Editing a minibinder against a phage tail assembly protein

Our target is a phage tail assembly protein, or possibly one domain of it: METVKLSKEYRFEDFEPVTELNLDLDNLKGSDILEVSDLLQSQGHVTVQTSLDHKVHVALAARCIGRPIEYLNGLPAKDFVKVCQKVQNFLLS

Our starting binder is a helical miniprotein of 86 residues: SREELQREIDANLREHAEYAAEVIEILQNTPPDEDYLELVDALQQYMEALEELAEQKGSPEVKQIVEEIGELFRPLREEVEREAQQ

Here is the predicted structure of the unmutated complex.
């Protein structure tokens, strides 16, 4: 479980406001990576290396928290980067 | 075709370079905090992987772009290292 402390309280649509996001990255499976890659490819996105692709990172993070990708895209930029970097570290480790 | 594939590879690598540039800008405008050093270290790992990938698969134009981003990042890394030595 990776926790990302947010720079301020985050409120998005009807979701409960939060001050942190808990990423259950250890429960990600190879199928999650393949499904995310297929989704992005169907949208016309070419990925050369998944571990570097922030669109892959945000999609995997959204799966971890059970939220749409738009939820994460709405984060303040610094918090968005923190989320993506937690996924990146997991994929590179 | 090979030309189409190379253009798509270059577009993806360019997107990665643009993301790195955005992260560098964010870090330059953010006061150091407890997460700051972790973010700089993660960006260093990102840049090393990106540089290797651009060398292996990138066109000469993309290789130059990635090199320029690395130059942009170097002062930030050095500044963080100086602060860590206090």
């Amino acid at each position: 479980m990776e926790t990302v402390k947010l720079s301020k309280e985050y409120r998005f649509e009807d979701f409960e406001p939060v001050t942190e996001l808990n990423l259950d990255l250890d429960n990600l499976k190879g199928s999650d990576i393949l499904e995310v890659s297929d989704l992005l490819q169907s949208q016309g996105h070419v990925t050369v290396q998944t571990s570097l692709d922030h669109k892959v990172h945000v999609a995997l993070a959204a799966r971890c928290i059970g939220r749409p990708i738009e939820y994460l895209n709405g984060l303040p930029a610094k918090d968005f980067v923190k989320v993506c970097q937690k996924v990146q570290n997991f994929l590179l480790s | 075709s090979r030309e189409e594939l190379q253009r798509e590879i270059d577009a993806n690598l360019r997107e990665h370079a643009e993301y790195a540039a955005e992260v560098i800008e964010i870090l330059q405008n953010t006061p150091p905090d407890e997460d700051y050093l972790e973010l700089v270290d993660a960006l260093q790992q990102y840049m090393e992987a990106l540089e290797e990938l651009a060398e292996q698969k990138g066109s000469p134009e993309v290789k130059q772009i990635v090199e320029e981003i690395g130059e942009l990042f170097r002062p930030l890394r050095e500044e963080v290292e100086r602060e860590a030595q206090q």

At one end of the site, a target loop presents Val46 and Val48, with Leu52, Asp53 and His54 following. At the other, a target helix offers Val81, Gln85 and Gln88 among the positively charged Lys78, Lys82 and Lys86. The binder lays its first two helices across this surface. All structures and binding effects here are model predictions, and experiments might show something different. Each round edits the best binder so far, which we call the working design, and is judged against it.

Round one is E38I, which, per the model, appears to compromise binding. The binder's Glu38, on its second helix, forms a salt bridge with target Lys86. Isoleucine has no charge to offer that lysine, which may be the cost, but the edited binder cannot be placed reliably enough to read its contacts. We keep the glutamate.

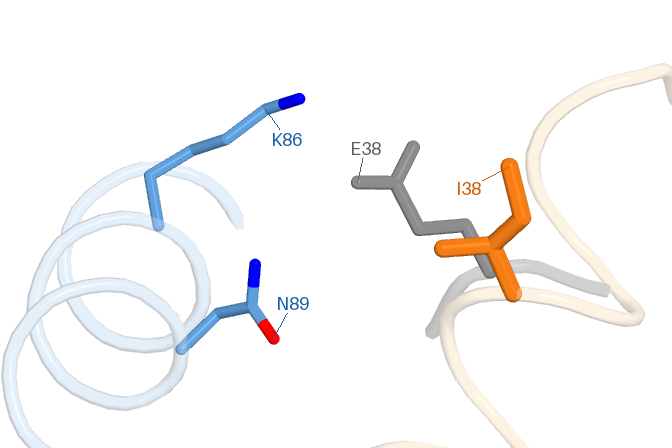
E38I, with the old side chain in gray, the new one in orange, and target Lys86 and Asn89 in blue. The close-ups each come from a single predicted structure, whose polar contacts are dashed; the text goes by what most predictions agree on, which may be fewer bonds.

In round two, predicted binding after Y19F is stronger. Tyr19, on the binder's first helix, rests against target His54. Phenylalanine holds that contact and also reaches target Cys84. Shedding the hydroxyl probably lets the ring settle into a fairly nonpolar patch. Phe19 joins the working design.

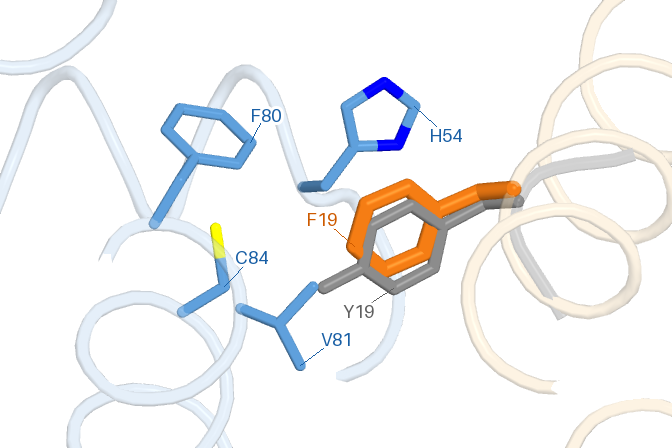
Y19F beside target His54, Phe80, Val81 and Cys84.

Introducing A49E in round three is expected to raise binding. Ala49, on the binder's second helix, touches target Leu52. Glutamate does too, and adds a hydrogen bond to target Gln49, so a longer side chain may simply reach more of this surface. We carry it forward.

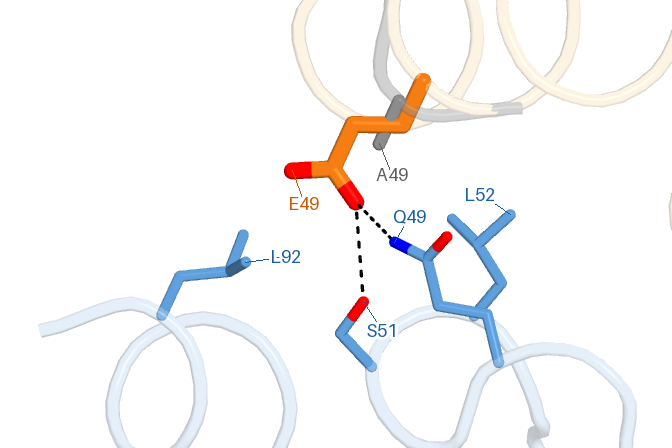
A49E with target Gln49, Ser51, Leu52 and Leu92.

Round four brings H16L, and the modelled interface is plausibly far more stable. On the binder's first helix, histidine and leucine both lie against target Leu52 and Asp53. Around them, binder Asn12, Leu13 and Leu53 gain contact with target Thr47, Val48 and Gln49 respectively, although binder Tyr46 gives up its hydrogen bond to the backbone of Leu52. A likely reading is that a nonpolar side chain suits Leu52 better and lets the target loop sit closer. Leu16 stays.

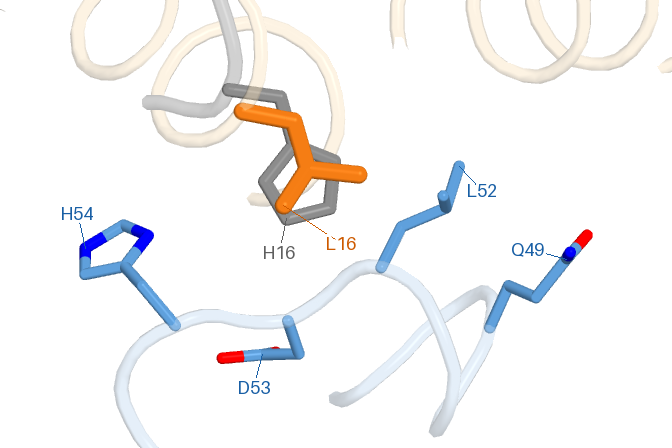
H16L near target Gln49, Leu52, Asp53 and His54.

In round five, the prediction is that P32Q impairs binding. Position 32 lies in the loop between the binder's first two helices, and neither residue makes lasting contact with the target. Yet binder Thr30 and Pro31 lose their hydrogen bonds to target Lys78, and binder Asp33 loses its salt bridge to Lys82, while packing on target Val81 increases. Proline's rigidity may hold its neighbours in position, and we retain it.

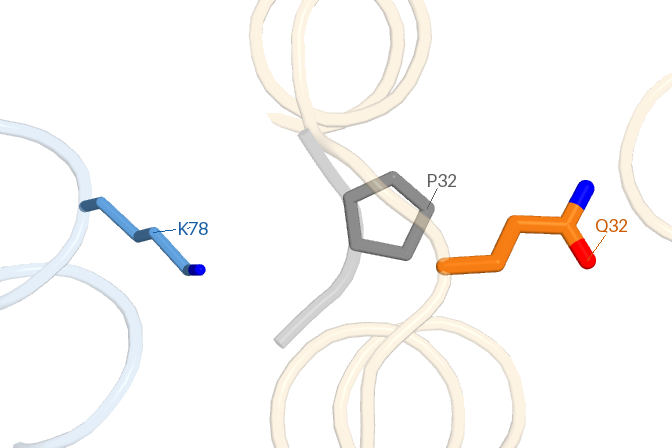
P32Q shown with target Lys78.

In round six, computed binding after Y46K is much weaker. Tyr46, on the binder's second helix, leans on target Leu52 and Gln88. Lysine keeps the Gln88 contact but trades packing on Leu52 for a hydrogen bond to its backbone. Farther off, the binder's loop loses its polar links to target Lys78, and binder Glu38 comes near the like charge of target Glu2. Any of these could contribute, and the edit is set aside.

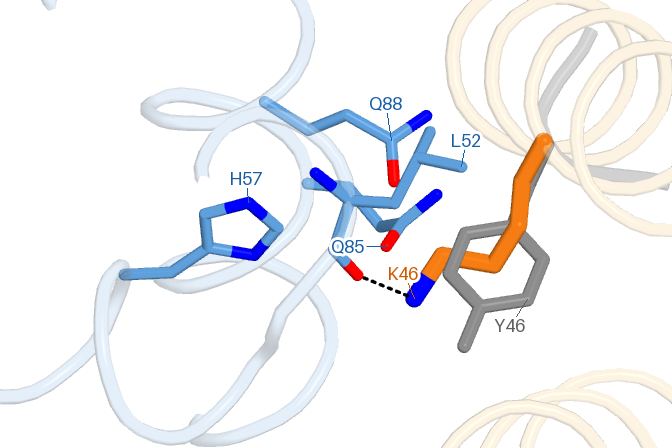
Y46K among target Leu52, His57, Gln85 and Gln88.

Introducing I26M in round seven is predicted to lower binding sharply. Ile26, late in the binder's first helix, fits against target Ala77 and Lys78. Methionine shifts to Lys78 and Val81, and the hydrogen bond from binder Thr30 to Lys78 disappears. The compact, branched isoleucine seems to fit this corner better than a long, flexible chain, and it remains.

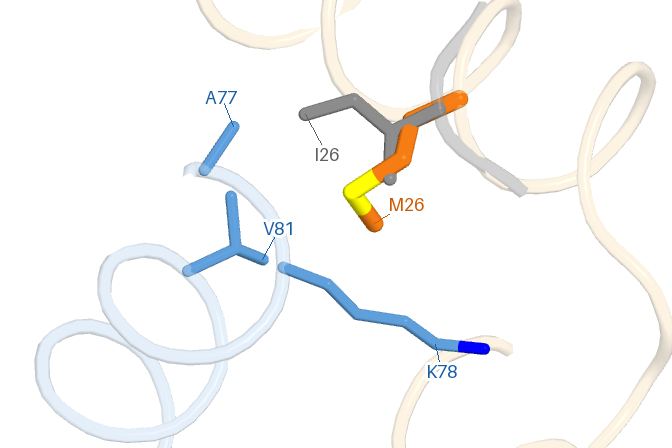
I26M next to target Ala77, Lys78 and Val81.

Round eight combines T30S/Y46K/E83A, and the computed interface is plausibly less stable. Binder Ser30 touches target Lys78 without the hydrogen bond threonine makes. Binder Lys46 keeps tyrosine's contacts with target Leu52 and Gln88 and bonds to the Leu52 backbone. Position 83, on the binder's third helix, has no steady partner before or after. Even with new hydrogen bonds to target His45 and Asn89, the set falls short, for reasons the contacts leave unclear. We drop it.

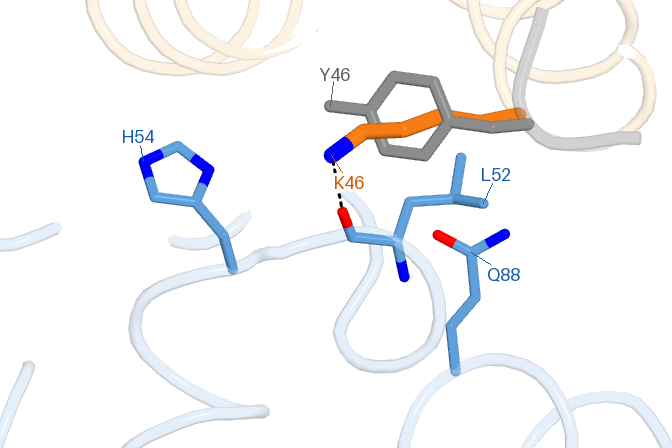
Y46K from this combination, with target Leu52, His54 and Gln88.

Round nine is P31A, which appears in the model to weaken binding. The backbone of binder Pro31 accepts a hydrogen bond from target Lys78. Alanine loses it, and binder Thr30 and Asp33 lose their links to the same lysine. Since alanine has the same backbone carbonyl, loop shape is the likely explanation. The proline stays.

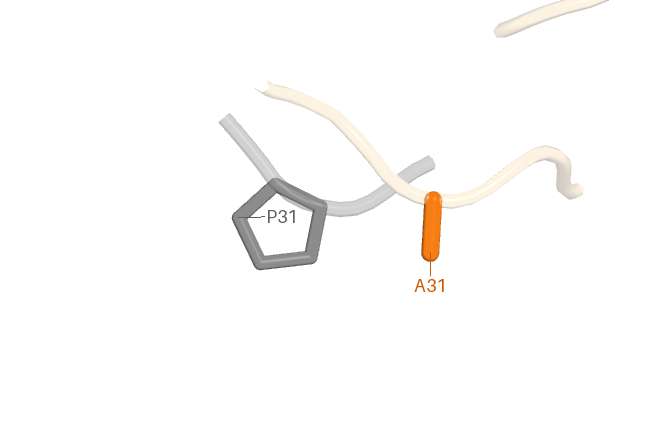
P31A, with no target residue near enough to draw.

In round ten, predicted binding after I26Y/L39I/L53F is far weaker. In the working design, Ile26 meets target Ala77 and Lys78, Leu39 meets Lys82 and Gln85, and Leu53 meets Val48 and Gln49. The edited binder has no trustworthy placement on the target. Bulky rings and altered branching could disturb the fit along its length, but we cannot blame any single edit, and we keep none.

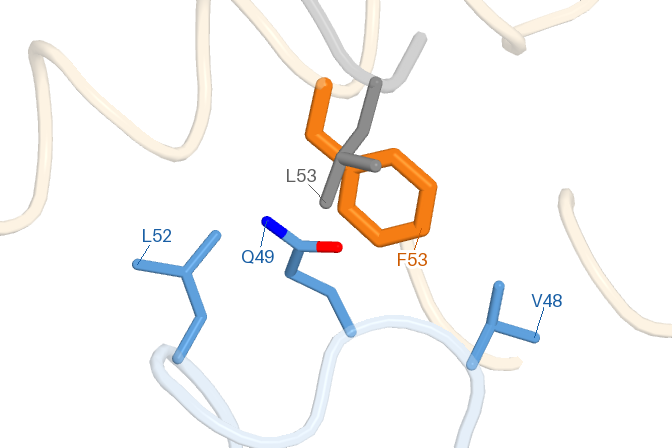
L53F with target Val48, Gln49 and Leu52.

Introducing A42F in round eleven is expected to reduce binding. Ala42, on the binder's second helix, sits against target Gln85, and its backbone hydrogen-bonds to Gln88. Phenylalanine touches both glutamines but loses that bond, and the binder's loop loses links to target Lys78 and Lys82. The ring may prop the helices apart. We stay with alanine.

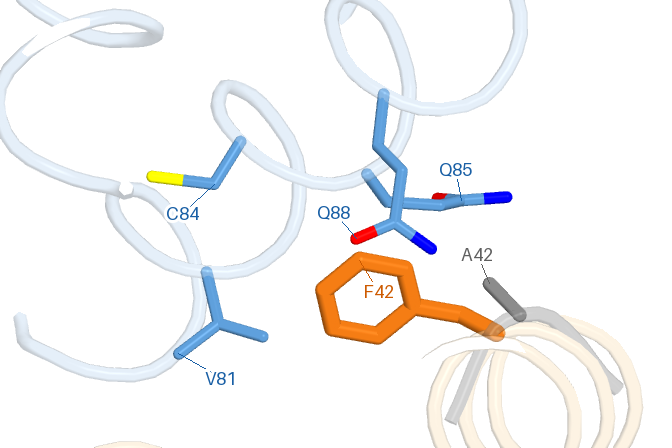
A42F facing target Val81, Cys84, Gln85 and Gln88.

After E49K in round twelve, the modelled interface is plausibly about as stable as before. By now binder Glu49 only rests on target Leu52, without its earlier hydrogen bond. Lysine rests there too and reaches target Leu92, which binder Gln45 stops touching. With opposite charges faring alike, length seems to matter more than charge here. The working design keeps Glu49.

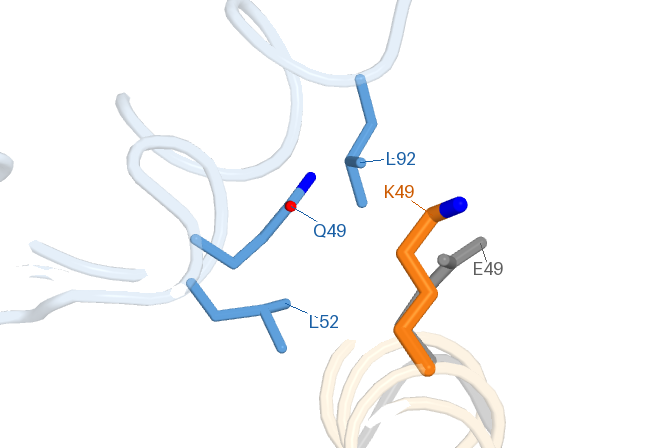
E49K alongside target Gln49, Leu52 and Leu92.

Round thirteen tries F19M/D33E/L43Q, which, per the prediction, compromises binding. Binder Phe19 at this stage contacts target His54, Phe80 and Cys84, whereas methionine contacts Asp53 and His54. Binder Asp33 pairs with target Lys78 and Lys82, but glutamate pairs only with Lys78. Binder Gln43 grazes target Gln85, where leucine has no steady contact, and packing on target Val46 thins. The loss cannot be assigned to one edit, and all are discarded.

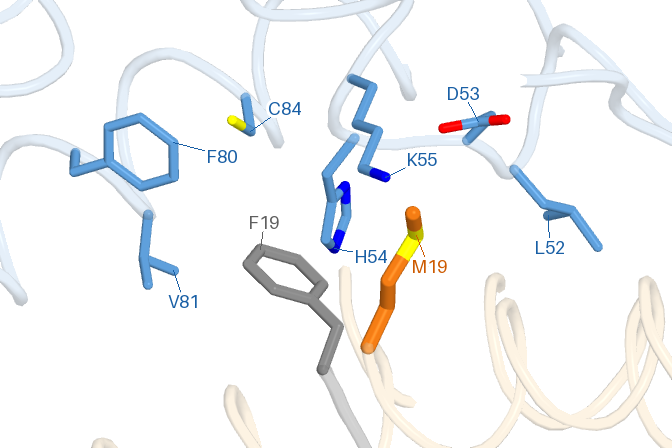
F19M amid target residues including Asp53, His54, Phe80 and Cys84.

In round fourteen, modelled binding after L13F/D33L/L50V is much weaker. Binder position 13 still lies on target Val48, and position 50 still only brushes Leu52. Binder Leu33, however, cannot form aspartate's salt bridges to target Lys78 and Lys82, and the loop's hydrogen bonds to Lys78 go as well. The lost charge is a reasonable suspect, though it is not tested alone. The working design is unchanged.

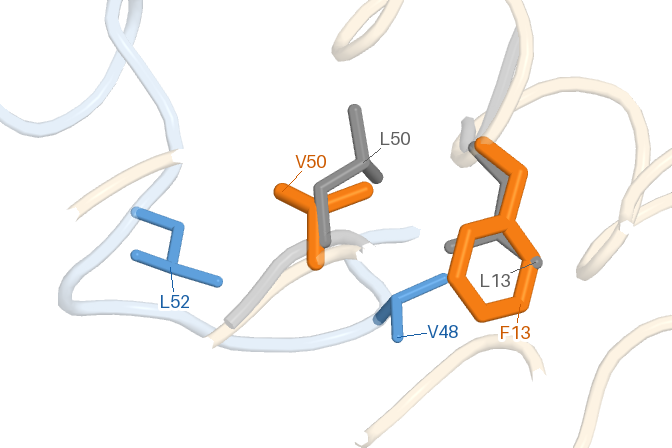
L13F and L50V with target Val48 and Leu52.

Introducing T30S/Y36D/Y46K in round fifteen is predicted to raise binding. Binder Ser30 preserves the hydrogen bond to target Lys78. Early in the binder's second helix, Asp36 forms a salt bridge to that lysine, where tyrosine has no regular partner. Binder Lys46 leaves target Gln88, but touches Leu52 and bonds to its backbone. Elsewhere, binder Asn12 gains target His45 and Leu39 gains Val81, while Phe19 loses Cys84. Comparison with round eight points toward Asp36, although that round also changes position 83, so the credit is uncertain. All three edits go forward.

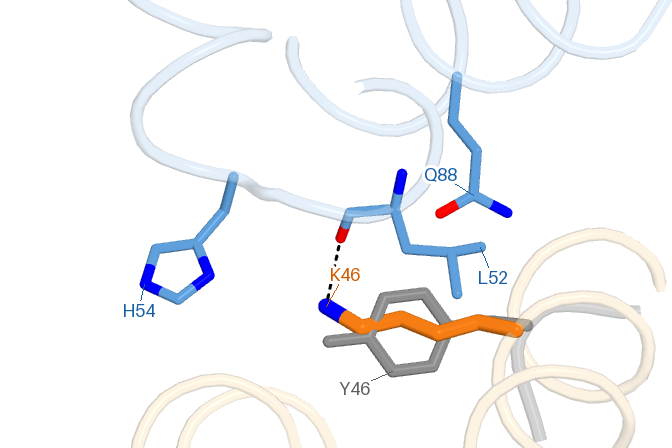
Y46K in this set of edits, beside target Leu52, His54 and Gln88.

With L53Y in round sixteen, the predicted interface is plausibly less stable. Late in the binder's second helix, leucine and tyrosine both meet target Val48 and Gln49, so the contacts do not explain the difference. We keep leucine.

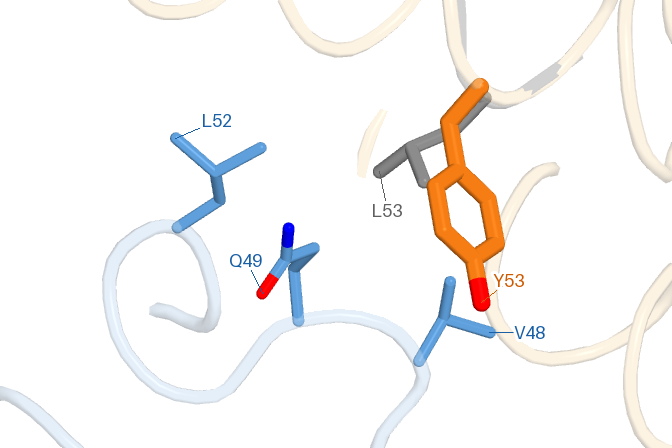
L53Y near target Val48, Gln49 and Leu52.

Round seventeen is V23Y, which appears in the model to compromise binding severely. Val23, on the binder's first helix, sits against target Val81. Tyrosine extends to Gln85 as well, and binder Lys46 gains contact with target Gln88. But binder Leu39 leaves Val81, and Asn12 loses its hydrogen bonds to target His45 and Asp53. The larger ring may shift the whole binder, and valine stays.

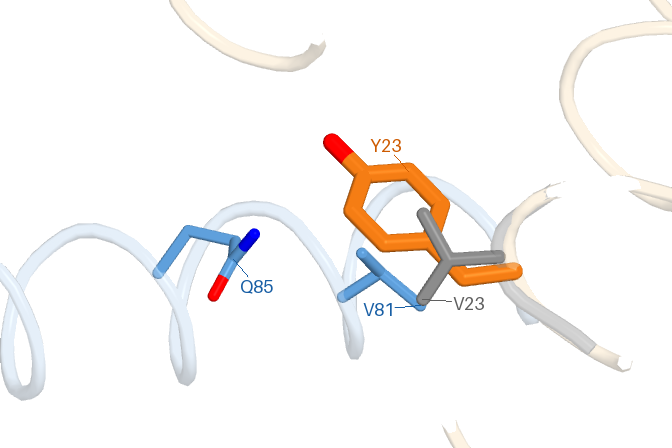
V23Y against target Val81 and Gln85.

The best design overall is the one from round fifteen, carrying H16L/Y19F/T30S/Y36D/Y46K/A49E. Its interface is modelled with confidence, and it is predicted to bind far better than the starting design: SREELQREIDANLRELAEFAAEVIEILQNSPPDEDDLELVDALQQKMEELEELAEQKGSPEVKQIVEEIGELFRPLREEVEREAQQ

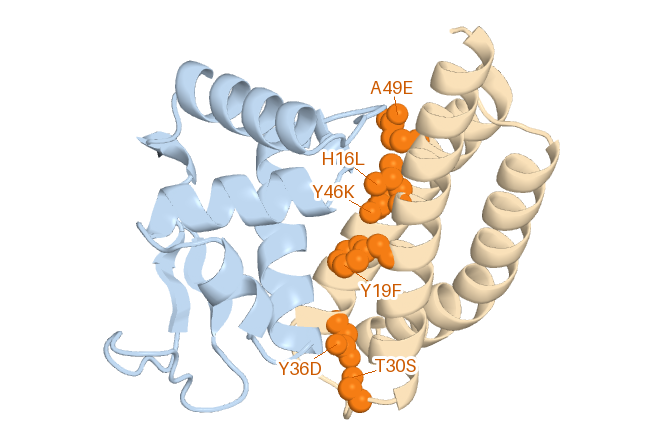
The whole final complex, with the target in pale blue, the binder in pale orange, and side chains that differ from the start as orange spheres.

So what does this target want from a binder? Around its Val48 and Leu52, the predictions favor moderately sized nonpolar side chains: binder Leu16 above all, with Ile9, Leu13 and Leu53 nearby. Binder Asn12, never edited, supplies hydrogen bonds to the target loop. Position 19 does best with phenylalanine against target His54 and Phe80, and position 49 takes a long side chain of either charge. Along the target helix, the predictions favor compact packing from binder Val23, Ile26 and Ala42, beside Leu39.

For the target's lysines, they favor acidic partners: binder Asp33, Asp35, Asp36 and Glu38, together with a hydroxyl at position 30 and a loop that keeps Pro31 and Pro32. They argue against removing those charges or prolines, against methionine at 26, and against aromatic rings at 23, 42 or 53. Lysine at 46 is favored only in the company of Ser30 and Asp36, so an edit has to be judged within the design that carries it.